Reading a nanobody interface on a Cupriavidus surface antigen protein

The starting design is a 125-residue nanobody that sits with all three CDR loops against a surface antigen domain-containing protein from Cupriavidus. Nothing here is measured in an assay: the structures and all effects on binding are computed predictions.

Target sequence: MRQIRSRHARVALLVLVMATAPAHAYFDYFLNGTVIGTLRKDEVPQYIHLYKDALANVPDGGTVPVQFPAVDRRPAITGTLTLERSRMEQGHKCRRVRSDLAQAGRKERWAGWFCQTPDGDWKRQTAKR

Starting nanobody: QVQLVESGGGSVQAGGSLRLSCAASGYIFLIFVMGWFRQAPGKEREGVAALNIDGGSTYYADSVKGRFTVSLDNAKNTVYLQMNSLKPEDTALYYCAASRNPRPDWRRPEEFHYWGQGTQVTVSA

Modelled complex:
């Protein structure tokens, strides 16, 4: 395979990649700085339920799979939620969760703290440090 | 579904102040960034200010730095835009927006998933 090198990063090579590349190599970068951001409207409550169920029930060190099938032009989302650790803050339980998501070769990692509310729900903690 | 409701718009003289509010409700668990955009007649919608909910980091367009302040009342799920030293060129329809992207380009409307209806700000010379 001959490698084409252009000193000016010829836009023609970029155009050829856009025209001939496999479908799973291209998706809308204008909406996609993220994997989570590509969740469909109907998938958002499903992911929130999965997240909160993990916060309530999965022990520290445990993992939960994440899977959303490809739909229309949105590639499949896969990955895990990991319950990393727990602590008590001012009388309420807080837990750190790491998500590791993948989509069409893109990978996204996010981690945050979530604290339980008095009614037993979970709310994302505003970072203090 | 996420709902965003703006309030606090109105008319003021140049040099005046207004405070906009944006109350968020619904499936807000995955909202990472709240932003303010504005659109004047015949112009493109532009990013004004944004706030990262987790870290509290704030971002401002150069045209409003030092005059506008974005803040969050996390207990009320409400974001504010304090607008001081208002100028006639600040006249626009102001929109609240929210993103499920943890690190959006806050200036770009395409990075935001949810939008309010807009509230009008009019600044007389």

Numbering is sequential along each chain. In CDR1, Tyr27, Phe29 and Leu30 lie against a target helix around Ile48. In CDR2, Asp54 forms a salt bridge with target Arg124, and in CDR3, Arg100 hydrogen-bonds to the target backbone at Gly37 and Leu39. Each variant is built on and compared with the best design so far, called the reference.

What does G55S do in CDR2?

Result: It scores below the reference and is dropped. Glycine and serine both merely graze target Ala127, so the contacts do not explain the loss.

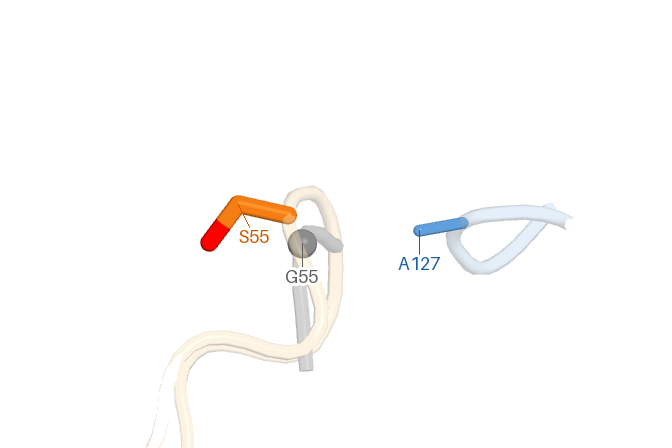
G55S beside target Ala127, with the old side chain gray, the new one orange and the target blue. These views use one predicted model apiece and draw its polar contacts as dashes; a bond that most other predictions lack is treated as absent in the text.

How does I31F/P102L/Y114R fare?

Result: It is predicted to destabilize the complex greatly, and the reference stays. Phe31 keeps the backbone hydrogen bond to target Arg124, Leu102 adds packing against target Thr34, and Arg114 finds no lasting partner. Elsewhere, binder Phe29 loses target Trp122. No single mutation can be blamed.

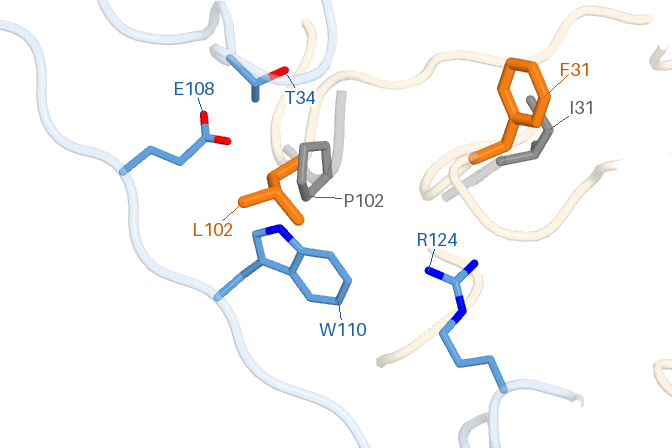
P102L and I31F with target Thr34, Trp110 and Arg124.

What about two new aromatic rings, L30F/R100Y?

Result: The pair is expected to enhance affinity and becomes the reference. Phe30 keeps leucine's contacts with target Tyr47 and Ile48 and also reaches Tyr51. Tyr100 retains the hydrogen bond to the backbone of target Leu39, gives up the one to Gly37, and lies against both residues. Broader packing plausibly helps, though neither mutation is tested alone.

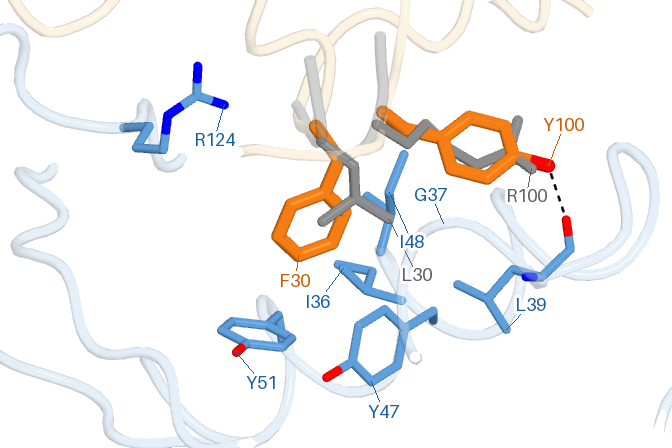
R100Y and L30F with target Gly37, Leu39, Tyr47, Ile48 and Tyr51.

Where does F29L/Y100W/P104A land?

Result: It scores about level with the reference and is not adopted. Leu29 holds target Ile48, Lys52 and Phe114 but loses Tyr51 and Trp122. Trp100 spreads onto target Arg40 and Lys41, while position 104 stays off the interface. Gains and losses may cancel.

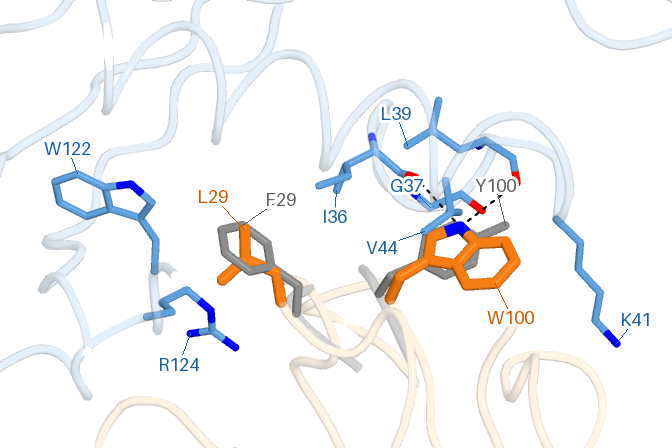
F29L and Y100W with target Gly37, Leu39, Lys41, Trp122 and Arg124.

What happens when I31E puts a charge in CDR1?

Result: The change is computed to be strongly unfavorable and is discarded. Glu31 hydrogen-bonds to target Trp110, but Ile31's backbone bond to target Arg124 is gone, and binder Tyr27 leaves the target helix. The new contact seems to come at the cost of shifting the loop.

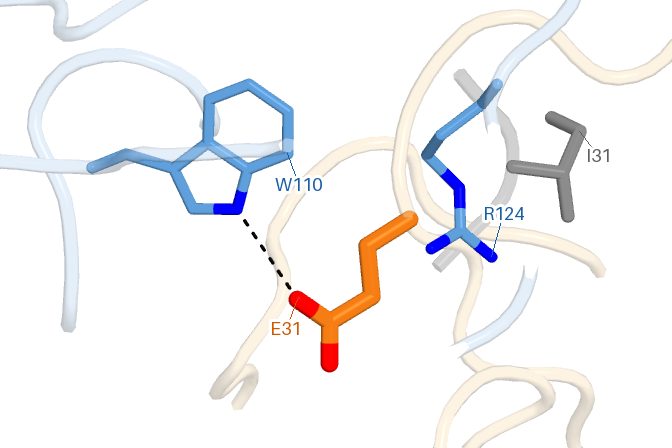
I31E near target Trp110 and Arg124, with the old binder overlaid on the new pose.

And when E111L removes a charge from CDR3?

Result: Predicted affinity is essentially unchanged, so Glu111 stays. Either side chain rests against target Asn32, which suggests that this contact does not need an acid.

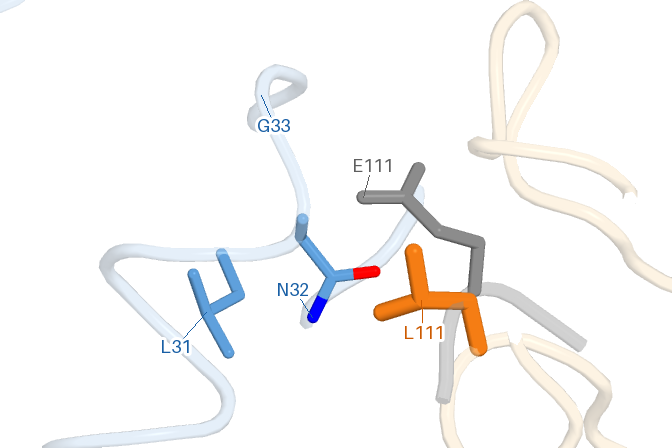
E111L beside target Leu31, Asn32 and Gly33.

How does the larger ring of F29W compare?

Result: It scores far below the reference, which stands. Trp29 keeps target Lys52 and Trp122 but loses Ile48, Tyr51 and Phe114, and binder Asp54 loses its backbone bond to target Ala127. The indole is probably too bulky to settle into this hydrophobic patch.

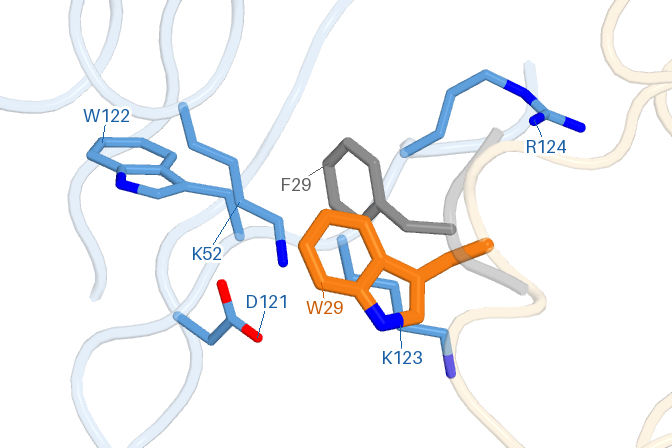
F29W with target Lys52, Trp122 and Arg124.

What follows from F30Y/D54I/N101M, one mutation in each CDR?

Result: This variant is expected to reduce affinity sharply and is set aside. It cannot be placed reliably on the target, so its contacts are unknown. Isoleucine cannot reproduce Asp54's salt bridge to target Arg124, but that is only one candidate cause. Tyr30 adds a hydroxyl at a hydrophobic site, and Met101 replaces a hydrogen-bonding partner of target Thr34.

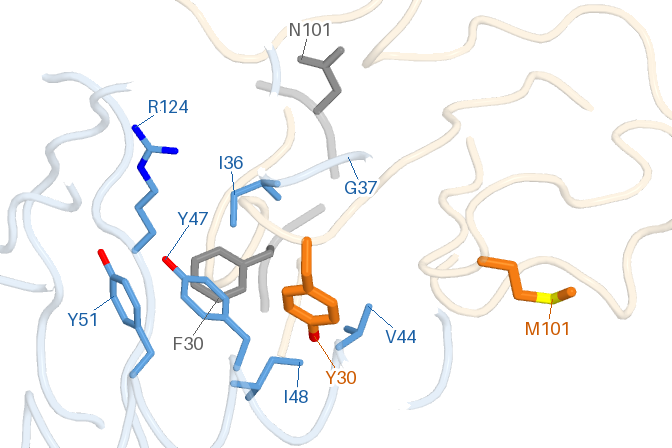
F30Y and N101M with target Ile36, Gly37, Tyr47, Ile48 and Tyr51.

What should we expect of G55S/P104A/E111R?

Result: It is predicted to stabilize the complex, and all three mutations enter the reference. Ser55 still just brushes target Ala127, Ala104 makes no stable contact, and Arg111 touches target Asn32 more lightly than glutamate does. Framework Asn74 regains a backbone hydrogen bond to target Lys123, but the contacts explain little. Since G55S alone is unfavorable, its companions or the changed background presumably matter.

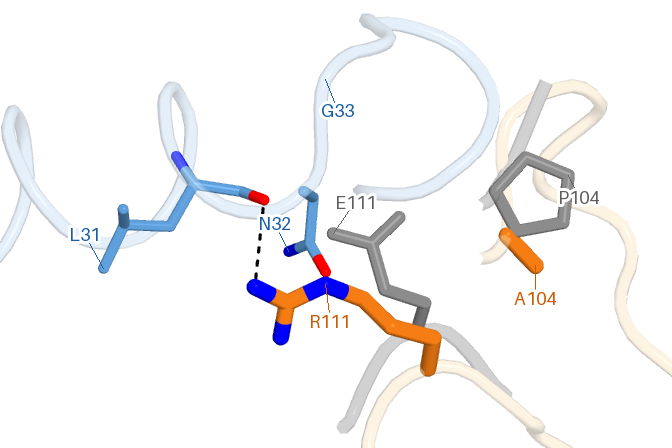
E111R and P104A with target Leu31, Asn32 and Gly33.

How does the interface respond to F29E/Y100F?

Result: A large loss of affinity is predicted, and the reference holds. Glu29 forms a salt bridge with target Lys52, but abandons the hydrophobic patch and approaches the like charge of target Asp121. Phe100, lacking the hydroxyl, loses the bond to target Leu39 and packs only against Val44. The new ion pair apparently cannot repay these losses.

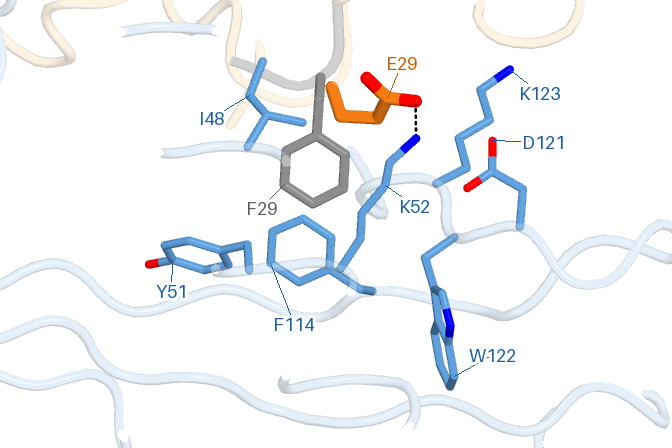
F29E with target Ile48, Lys52, Phe114 and Asp121.

What is the effect of I31L/S55R/Y114N?

Result: It is computed to be highly unfavorable and is not kept. Leu31 preserves the backbone bond to target Arg124, and Arg55 hardly meets the target, but Asn114 loses tyrosine's packing against target Lys41. Binder Phe29 and Tyr100 also lose their hydrogen bonds to the target, so the disturbance appears to spread beyond the mutated sites.

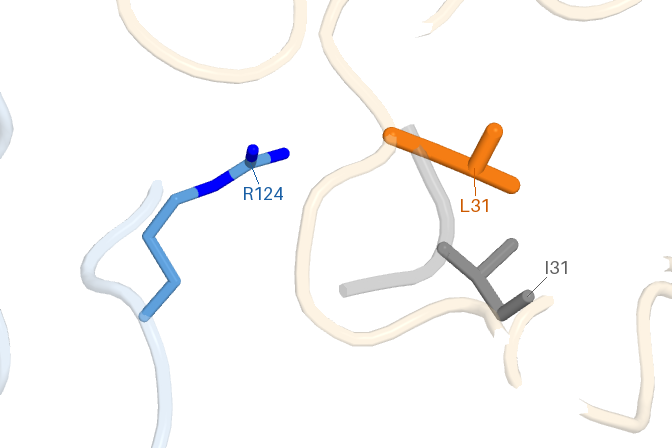
I31L beside target Arg124.

Which way does I31V/Y100N/R111K go?

Result: It scores far below the reference and is dropped. Val31 keeps its backbone bond, and Lys111 gains a hydrogen bond to target Asn32. Asn100, however, only skims the target, whereas tyrosine covers target Ile36, Gly37, Leu39 and Val44. Losing the ring is a likely cause, though it is not isolated.

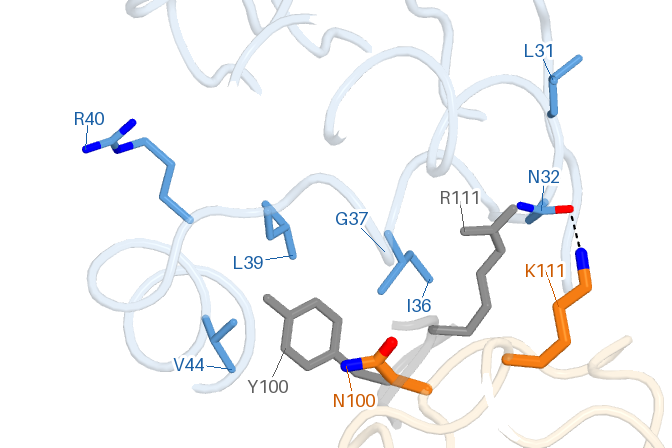
Y100N and R111K with target Asn32, Ile36, Gly37, Leu39 and Val44.

What if Y27R/Y114F replaces two tyrosines?

Result: The complex is predicted to be greatly destabilized, so both tyrosines stay. Arg27 still lies against target Pro45 and Ile48, but Phe114 lets go of target Lys41. Backbone bonds from binder Phe29 and Ile31 to target Arg124 vanish, as does that from binder Asp54 to target Ala127, suggesting that the nanobody sits differently.

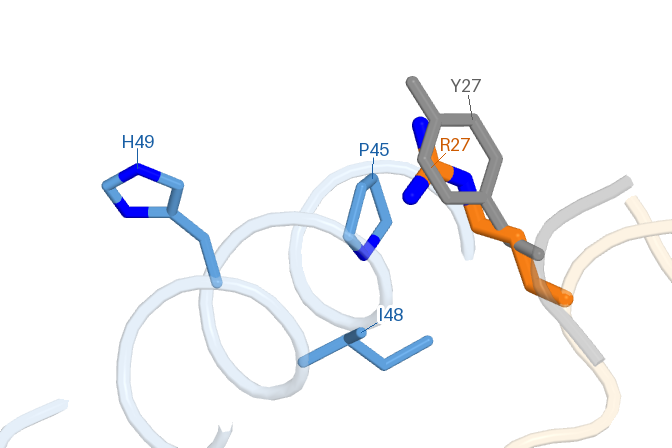
Y27R with target Pro45, Ile48 and His49.

What comes of Y27W/F29G/I53R?

Result: It is expected to reduce affinity greatly and is discarded. Gly29 keeps the backbone bond but has no side chain to pack. Trp27 reaches target Lys52 and Phe114 in its place, while Arg53 brings a positive charge near target Arg124. Both lost packing and repulsion may contribute.

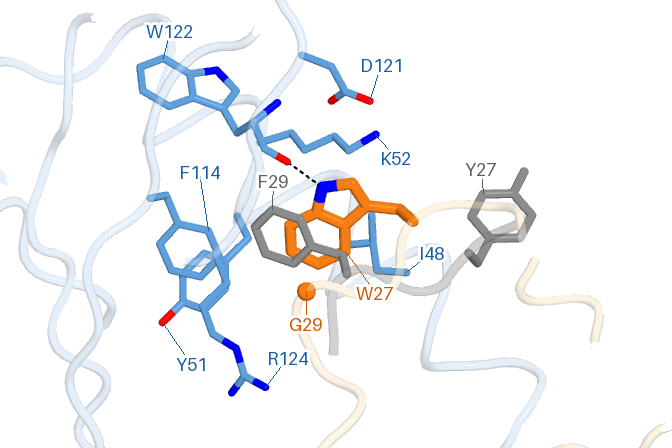
F29G and Y27W with target Ile48, Lys52, Phe114 and Trp122.

How does F29M, a flexible chain in place of a ring, compare?

Result: It scores above the reference and is carried forward. Met29 gives up target Tyr51 but keeps Ile48, Lys52, Phe114, Trp122 and the backbone bond to Arg124. Its binder neighbor Phe30 now reaches target Trp110 and Phe114. Leu29, in its mixed variant, comes with the same Phe30 gains but loses target Trp122, so methionine may make room for its neighbor while covering the patch more fully.

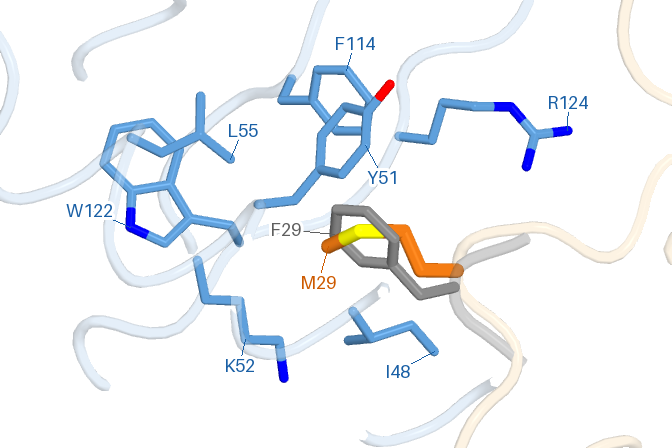
F29M with target Ile48, Tyr51, Lys52, Phe114 and Trp122.

The best design overall carries F29M/L30F/G55S/R100Y/P104A/E111R. It scores far above the starting design, and its interface is predicted with confidence.

Final nanobody: QVQLVESGGGSVQAGGSLRLSCAASGYIMFIFVMGWFRQAPGKEREGVAALNIDSGSTYYADSVKGRFTVSLDNAKNTVYLQMNSLKPEDTALYYCAASYNPRADWRRPERFHYWGQGTQVTVSA

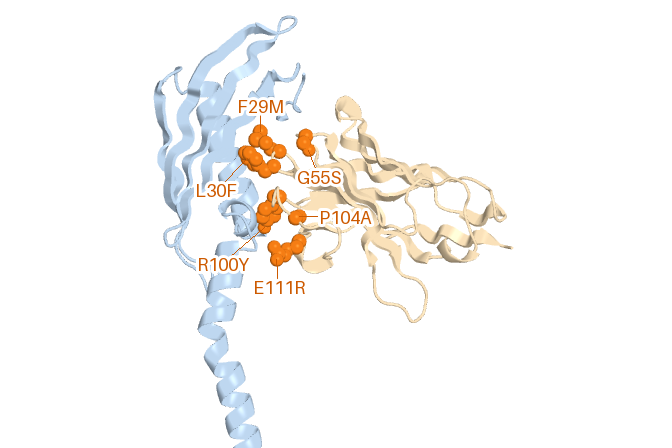
The final complex, with the target pale blue, the binder pale orange and the side chains that differ from the start as orange spheres.

So what does this target want from a binder? The predictions favor a hydrophobic CDR1 across the target's helix and strands: Tyr27 on target Pro45 and Ile48, a flexible nonpolar residue such as methionine at 29, and phenylalanine at 30 among the target's aromatic rings. They favor keeping target Arg124 held by backbone bonds from binder positions 29 and 31 and by a salt bridge from binder Asp54. In CDR3, position 100 appears to need a ring that can also donate a hydrogen bond to the target backbone at Leu39, as tyrosine and tryptophan can, while Tyr114 rests on target Lys41.

The clearest things to avoid in the binder are tryptophan at 29 and glutamate at 31, each tested alone. Combined mutations also warn, less directly, against an acid or glycine at 29, phenylalanine or asparagine at 100, a positive charge beside target Arg124, and replacing binder Tyr27, Ile31 or Tyr114. In these predictions, a new polar contact does not make up for losing the central packing and backbone bonds.